Scientist: The target is the SET domain of zebrafish histone-lysine N-methyltransferase PRDM9: QGLVIGRSSISHAGLGVFNQGQTVPLGMHFGPFDGEEISEEKALDSANSWVICRGNNQYSYIDAEKDTHSNWMKFVVCSRSETEQNLVAFQQNGRILFRCCRPISPGQEFRVWYA

The starting minibinder is: GIRIDPELFERLLPSSQRVIRVLIRRVERFAGRNPAAANNLLAGARSALRDVARDDPDLQDALEQIAEQTREMQ

Co-folded model of the target and the binder:
């Protein structure tokens, strides 16, 4: 609720996600990132997939290319540096979540970085 | 392309080697045309490997070498 997709403020990043609702508070979680499990071979050809830790040194890939097997999180741009981020991506129980690490005011773009 | 120290790579866990090899291929494929995609790929790999990397300095080093070379391609 209160999220809109538009042209990212990060140069050449394409689409991004903007807060049009109330301020997102520090510590709020979003997720899970939705996608379709694909083979490692298919992941080589996909820009829209994330590798997932399944535990016990096992990994798989989740692809968000299809709108029917994705959610808004695929449009969240990765920041260019840790200083620009307001979300941190992390994995828990085989799911990708974003945690707010800096309050996100109305009008600001979501920008994710790794922990 | 992206090259990491071969001796460093050989010391990684086999499962880490596999993720790193796929990451390198994907960054090489997408980084020149879409720098934002390359950053997403790096973020994904670092998040997936976070627990293993915490106690594996060679893996931390490998990920940083990939990140540095990815920035140089942009």
């Amino acid at each position: 609720q209160g999220l809109v997709i538009g042209r990212s403020s990060i140069s050449h990043a394409g689409l991004g996600v903007f807060n049009q609702g109330q301020t997102v508070p520090l510590g709020m979680h979003f997720g899970p990132f939705d996608g379709e499990e694909i083979s490692e071979e298919k992941a080589l050809d996909s820009a829209n997939s994330w590798v997932i830790c399944r535990g016990n040194n096992q990994y798989s890939y989740i692809d968000a290319e299809k709108d029917t097997h994705s959610n808004w999180m695929k449009f969240v741009v990765c920041s260019r540096s840790e200083t620009e981020q307001n979300l941190v991506a992390f994995q828990q129980n085989g799911r990708i979540l974003f945690r707010c690490c800096r309050p996100i005011s109305p009008g600001q773009e979501f920008r994710v970085w790794y922990a | 392309g992206i090259r990491i120290d071969p001796e460093l790579f050989e010391r990684l866990l086999p499962s880490s080697q596999r993720v790193i090899r796929v990451l390198i291929r994907r960054v090489e494929r997408f980084a020149g045309r879409n720098p934002a995609a390359a950053n997403n790929l790096l973020a994904g790999a670092r998040s997936a490997l976070r627990d293993v990397a915490r106690d594996d300095p060679d893996l931390q080093d490998a990920l940083e070498q990939i990140a540095e070379q990815t920035r140089e391609m942009q």

Colleague: All structures and effects on binding here are computed predictions, not measurements.

Scientist: What does F30M/A45V do? The binder's F30, in helix 2, lies against target D45, S46 and A47, while its A45, in helix 3, grazes target V51.

Colleague: That design ranks far lower. No reliable placement emerges, so contacts cannot say which swap is responsible.

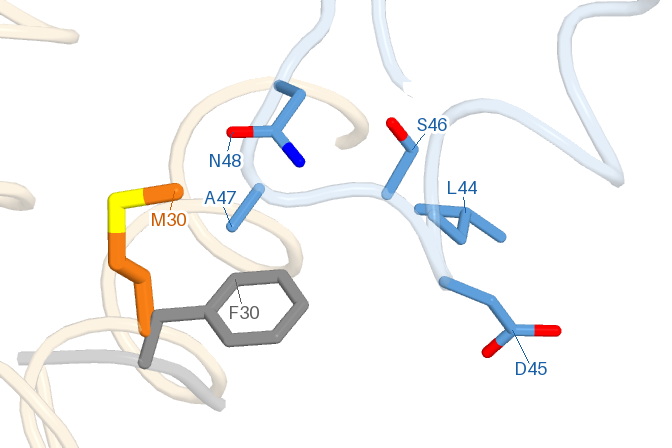
F30M overlaid on the starting pose, with the old side chain gray, the new one orange and target residues L44 to N48 blue. These views use one predicted model apiece and draw its polar contacts as dashes; only those that persist from model to model count as bonds in the text.

Scientist: And R18V/A48V? In helix 2, R18 forms a salt bridge with target E40; in helix 3, A48 meets target V51 and Y59.

Colleague: Predicted binding is much weaker. The salt bridge disappears, and V48 contacts target V51, I52 and C53. Lost charge pairing or extra bulk against that strand could explain it.

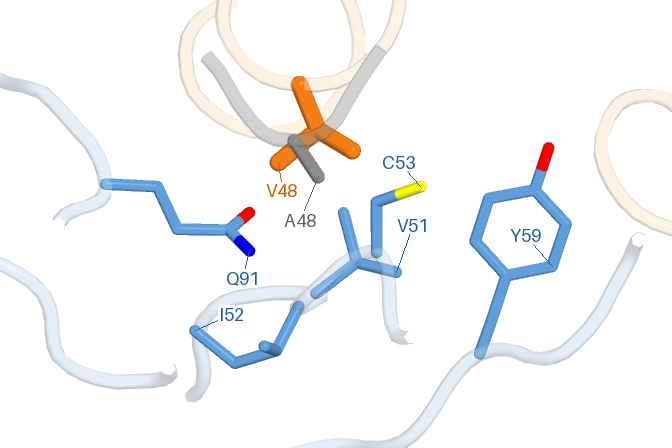
A48V beside target V51, I52, C53 and Y59.

Scientist: What about L49Y, where the helix 3 leucine rests on target Y59?

Colleague: It ranks lower. Tyrosine keeps that contact, but binder S47 loses its hydrogen bond to target Q91. Perhaps the larger, more polar side chain nudges the helix.

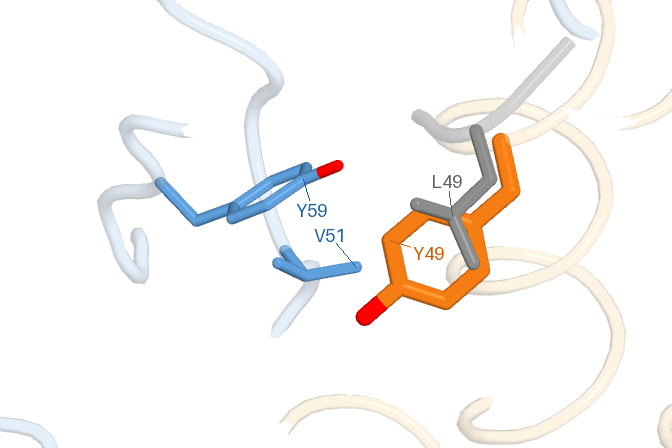
L49Y with target V51 and Y59.

Scientist: S15F/V22E changes helix 2, where S15 touches target N57 and V22 touches target E40 and Y61. How does it fare?

Colleague: It ranks far lower, with no dependable binding geometry. Glutamate beside the target's E40 might be repelled, though the bulky phenylalanine could also be responsible.

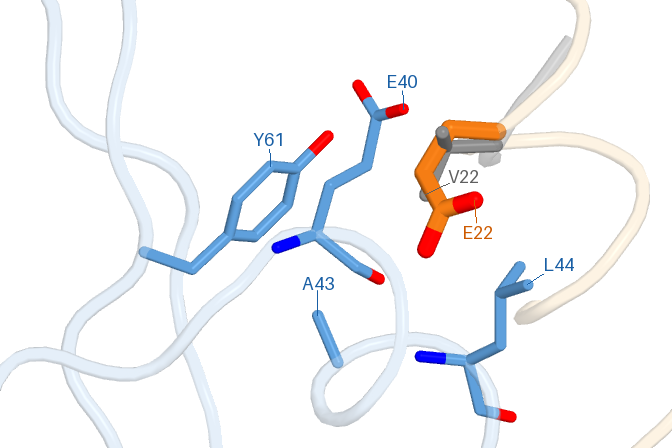
V22E overlaid on the starting pose, near target E40, L44 and Y61.

Scientist: What happens with R25N? This helix 2 arginine leans on target L44.

Colleague: It is expected to reduce affinity greatly. Asparagine still reaches L44, but other contacts go, including binder S47's bond to target Q91. The local contact doesn't explain so large a drop.

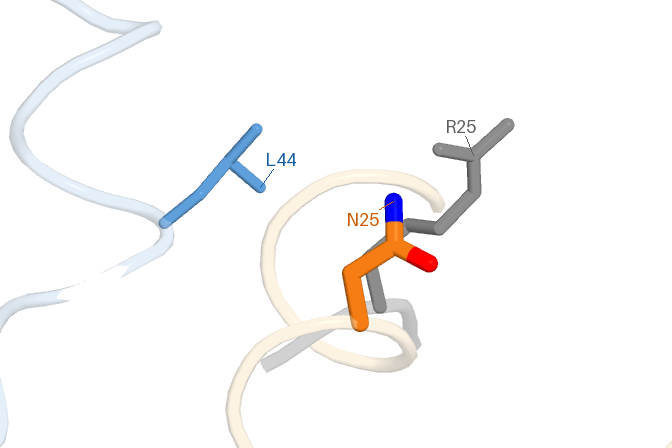
R25N next to target L44.

Scientist: And N39D/R46F in helix 3? N39 touches target C78, and R46 both lies against and hydrogen-bonds to target Y114.

Colleague: It ranks about the same, so the starting design remains the incumbent. D39 adds contact with target W113, while F46 meets Y114 without the hydrogen bond. That bond may be dispensable, or gains may offset its loss.

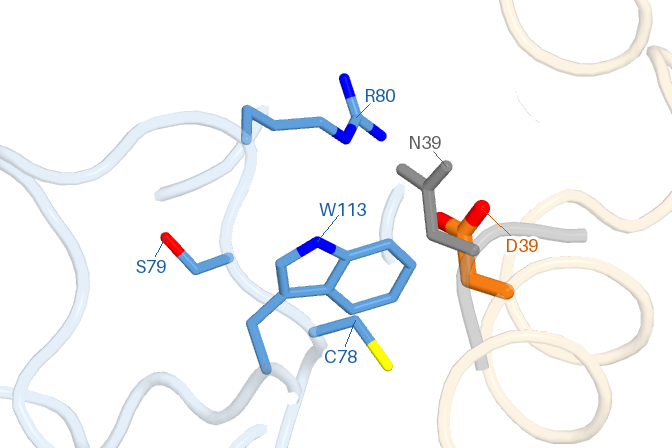
N39D among target C78, S79, R80 and W113.

Scientist: What about R18E/L49Y, changing the partners of target E40 and Y59?

Colleague: Predicted binding is far weaker. Y49 still meets target Y59, but E18 puts a negative charge beside target E40. Since L49Y alone costs less, replacing attraction with repulsion probably adds to the damage.

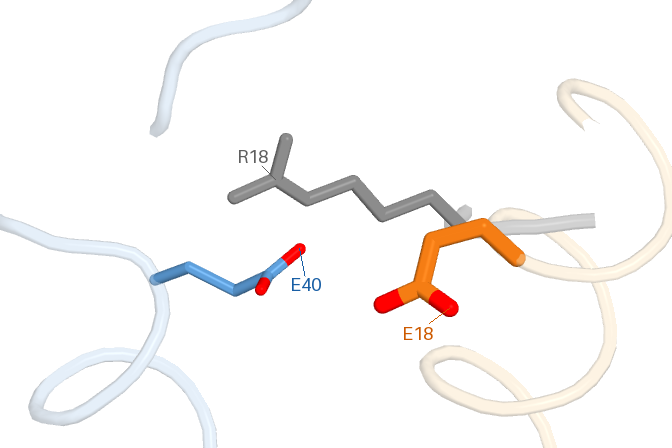
R18E beside target E40.

Scientist: Consider R26Q/A48Y. R26, in helix 2, touches target L44 and hydrogen-bonds to the target's A43 backbone and S49 backbone and side chain. Binder A48 faces target V51 and Y59.

Colleague: This ranks much lower. Q26 loses the target's L44 contact and S49 backbone bond. Y48 spreads onto target I52 and C53, and binder L49 leaves target Y59. A thinner bond network and crowding are both plausible causes.

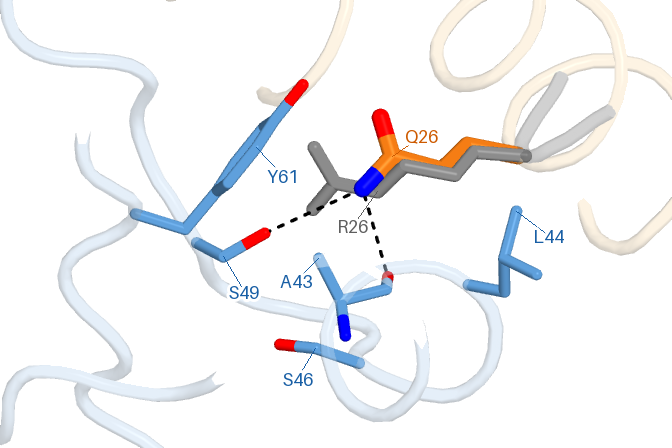
R26Q with target A43, L44 and S49.

Scientist: How about R46Y/L49F, at the positions contacting target Y114 and Y59?

Colleague: Predicted binding is essentially unchanged, and the incumbent stays. Both rings keep those partners, although the hydrogen bond to Y114 goes. Nonpolar contact may be what counts on these tyrosines.

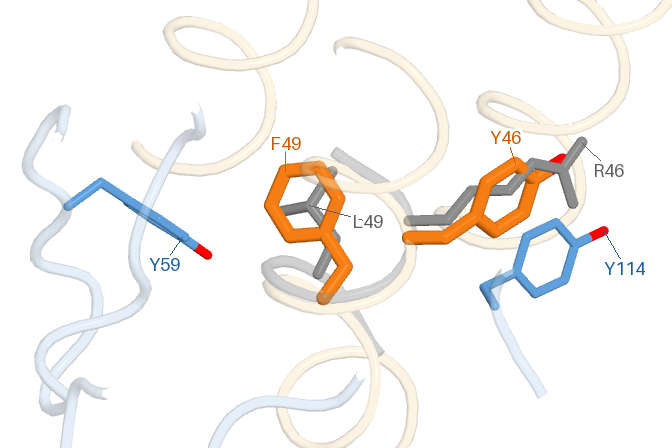
R46Y/L49F with target Y114 and Y59.

Scientist: And V22T/R46M? The valine sits against target E40 and Y61, and the arginine bonds to target Y114.

Colleague: It ranks higher and becomes the incumbent. T22 hydrogen-bonds to target E40 while retaining Y61, and M46 rests on target Y114. Threonine offers a hydroxyl at about valine's size, which likely suits this partly polar site, but neither swap is tested alone.

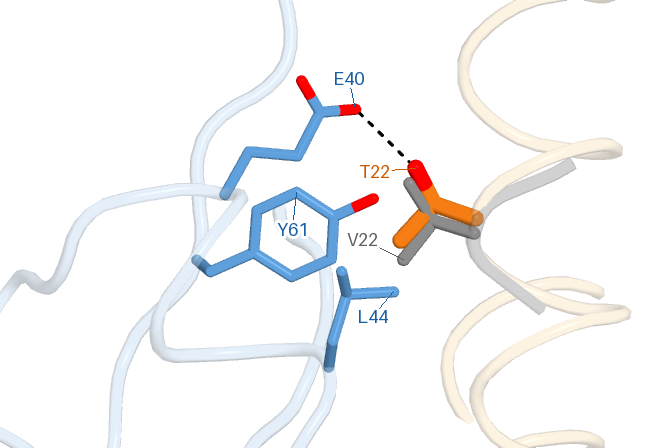
V22T near target E40, L44 and Y61.

Scientist: What does R26Y do on that background? The arginine bonds to target A43 and S49 and touches target L44 and Y61.

Colleague: It is expected to reduce affinity sharply. Tyrosine bonds to the target's S46 backbone but loses the original hydrogen bonds. Arginine's ability to donate several at once probably matters, consistent with the design containing R26Q.

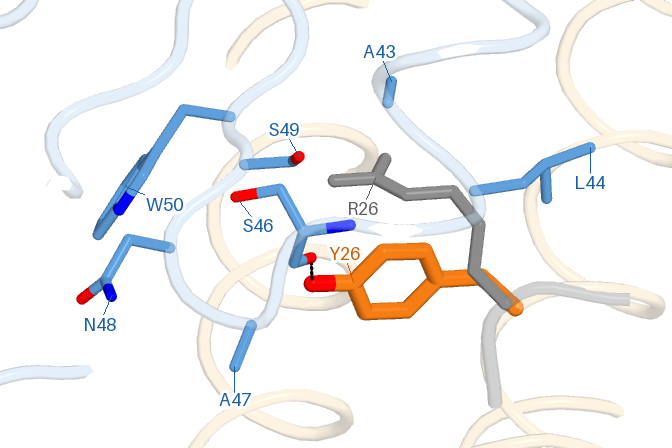
R26Y among target A43, L44, S46 and S49.

Scientist: And N40R? This helix 3 asparagine only brushes target W50, V76 and C78.

Colleague: Predicted binding is stronger, so N40R is carried forward. R40 hydrogen-bonds to the target's A47 backbone and lies against its C78, while binder L42 gains target W113 and Y114. The longer side chain seems to span a gap that asparagine cannot.

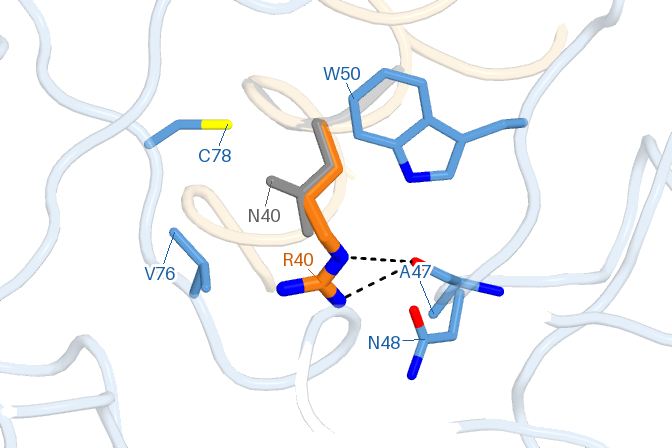
N40R with target A47, N48, W50 and C78.

Scientist: What about R18N/N39E? R18 pairs with target E40, and N39 now touches target W113.

Colleague: It ranks far below the incumbent. E39 forms a salt bridge with target R80, but the binder shifts, and its N18 and T22 make no bonds to target E40, which pairs with binder R26 instead. Losing R18 may unseat helix 2, though E39 could contribute.

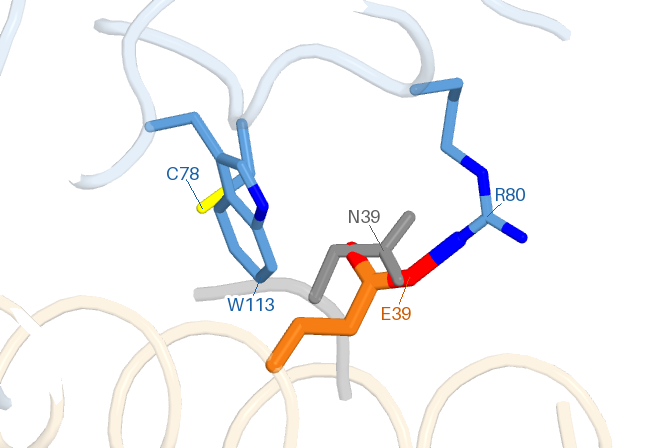
N39E near target C78, R80 and W113.

Scientist: How does L42Y fare? That helix 3 leucine lies against target W113 and Y114.

Colleague: Predicted binding is weaker. Tyrosine keeps both partners and hydrogen-bonds to Y114, but binder S47 loses its bond to target Q91, and binder A48 leaves target Y59. Accommodating the ring may cost more than the new bond returns.

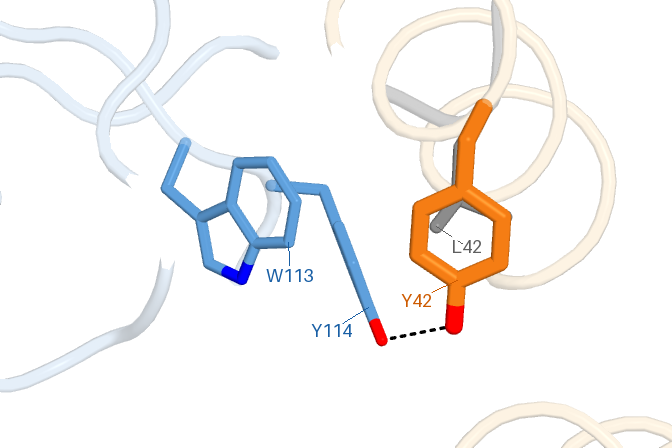
L42Y beside target W113 and Y114.

Scientist: And R18H/N39S, again changing the partners of target E40 and W113?

Colleague: It ranks level with the incumbent and isn't kept. H18 touches and hydrogen-bonds to target E40, while S39 meets target C78 and W113. A hydrogen bond may be able to stand in for the salt bridge.

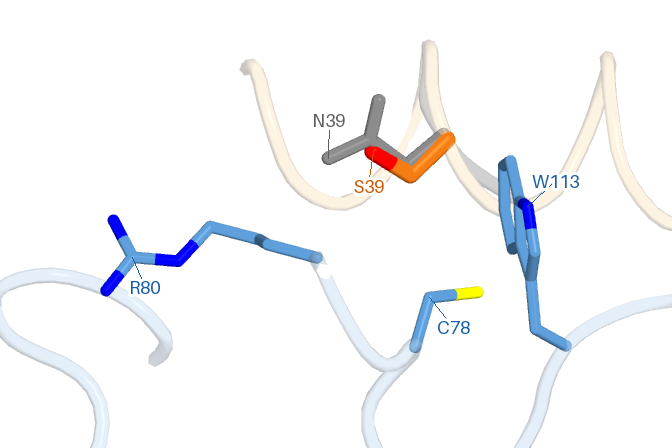
N39S with target C78, R80 and W113.

Scientist: What about N39R/L41H? N39 touches target W113, and L41, also in helix 3, skims target S46 and S49.

Colleague: The pair is expected to enhance affinity, and both are kept. R39 lies against target R80 and W113, while H41 hydrogen-bonds to the target's S46 backbone and touches its A47. Extra reach and another bond to that loop may both help; their contributions aren't separated.

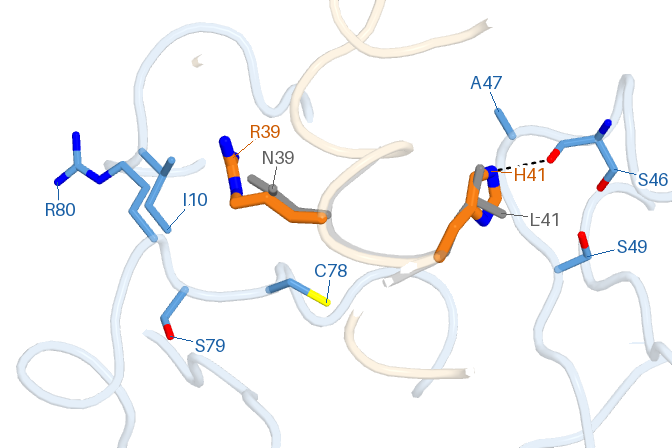
N39R/L41H among target S46, A47, C78 and R80.

Scientist: Which design is best overall?

Colleague: The one carrying V22T/N39R/N40R/L41H/R46M, which ranks far higher than the start and has a confidently predicted interface: GIRIDPELFERLLPSSQRVIRTLIRRVERFAGRNPAAARRHLAGAMSALRDVARDDPDLQDALEQIAEQTREMQ

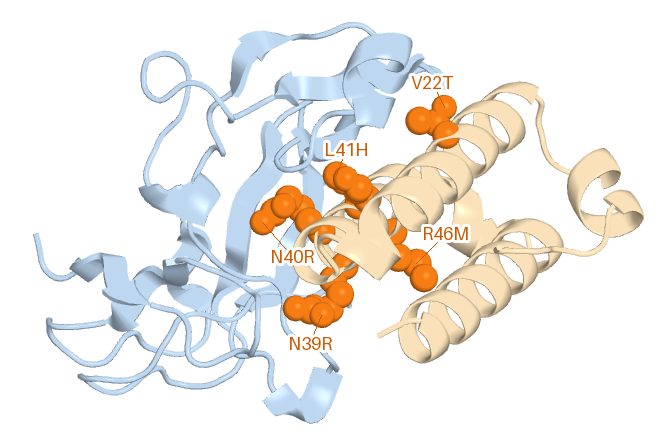
The final complex, with the target pale blue, the binder pale orange and side chains changed from the start as orange spheres.

Scientist: So what does this target want from a binder?

Colleague: On binder helix 2, the predictions favor hydrogen-bond donors facing target E40: arginine, or possibly histidine, at 18 and threonine at 22. They favor keeping R25 against target L44 and R26 bonded to target A43 and S49. Binder R29 and F30 cover target D45, though neither is tested alone.

On helix 3, they favor donors that reach the backbone of the target's S46 and A47, as binder H41 and R40 do, with R39 alongside. Binder L42 and M46 supply nonpolar contact around target W113 and Y114, and position 46 appears tolerant of rings. A small A48 and a nonpolar residue at 49 suit the target's V51 and Y59 patch.

The predictions argue against replacing R25 with asparagine or R26 with tyrosine, and against tyrosine at binder positions 42 or 49. Acidic residues facing target E40 and bulk at binder position 48 also look unfavorable, though that evidence comes from paired swaps. A new hydrogen bond or salt bridge is not enough by itself, so each should be weighed against the contacts lost elsewhere.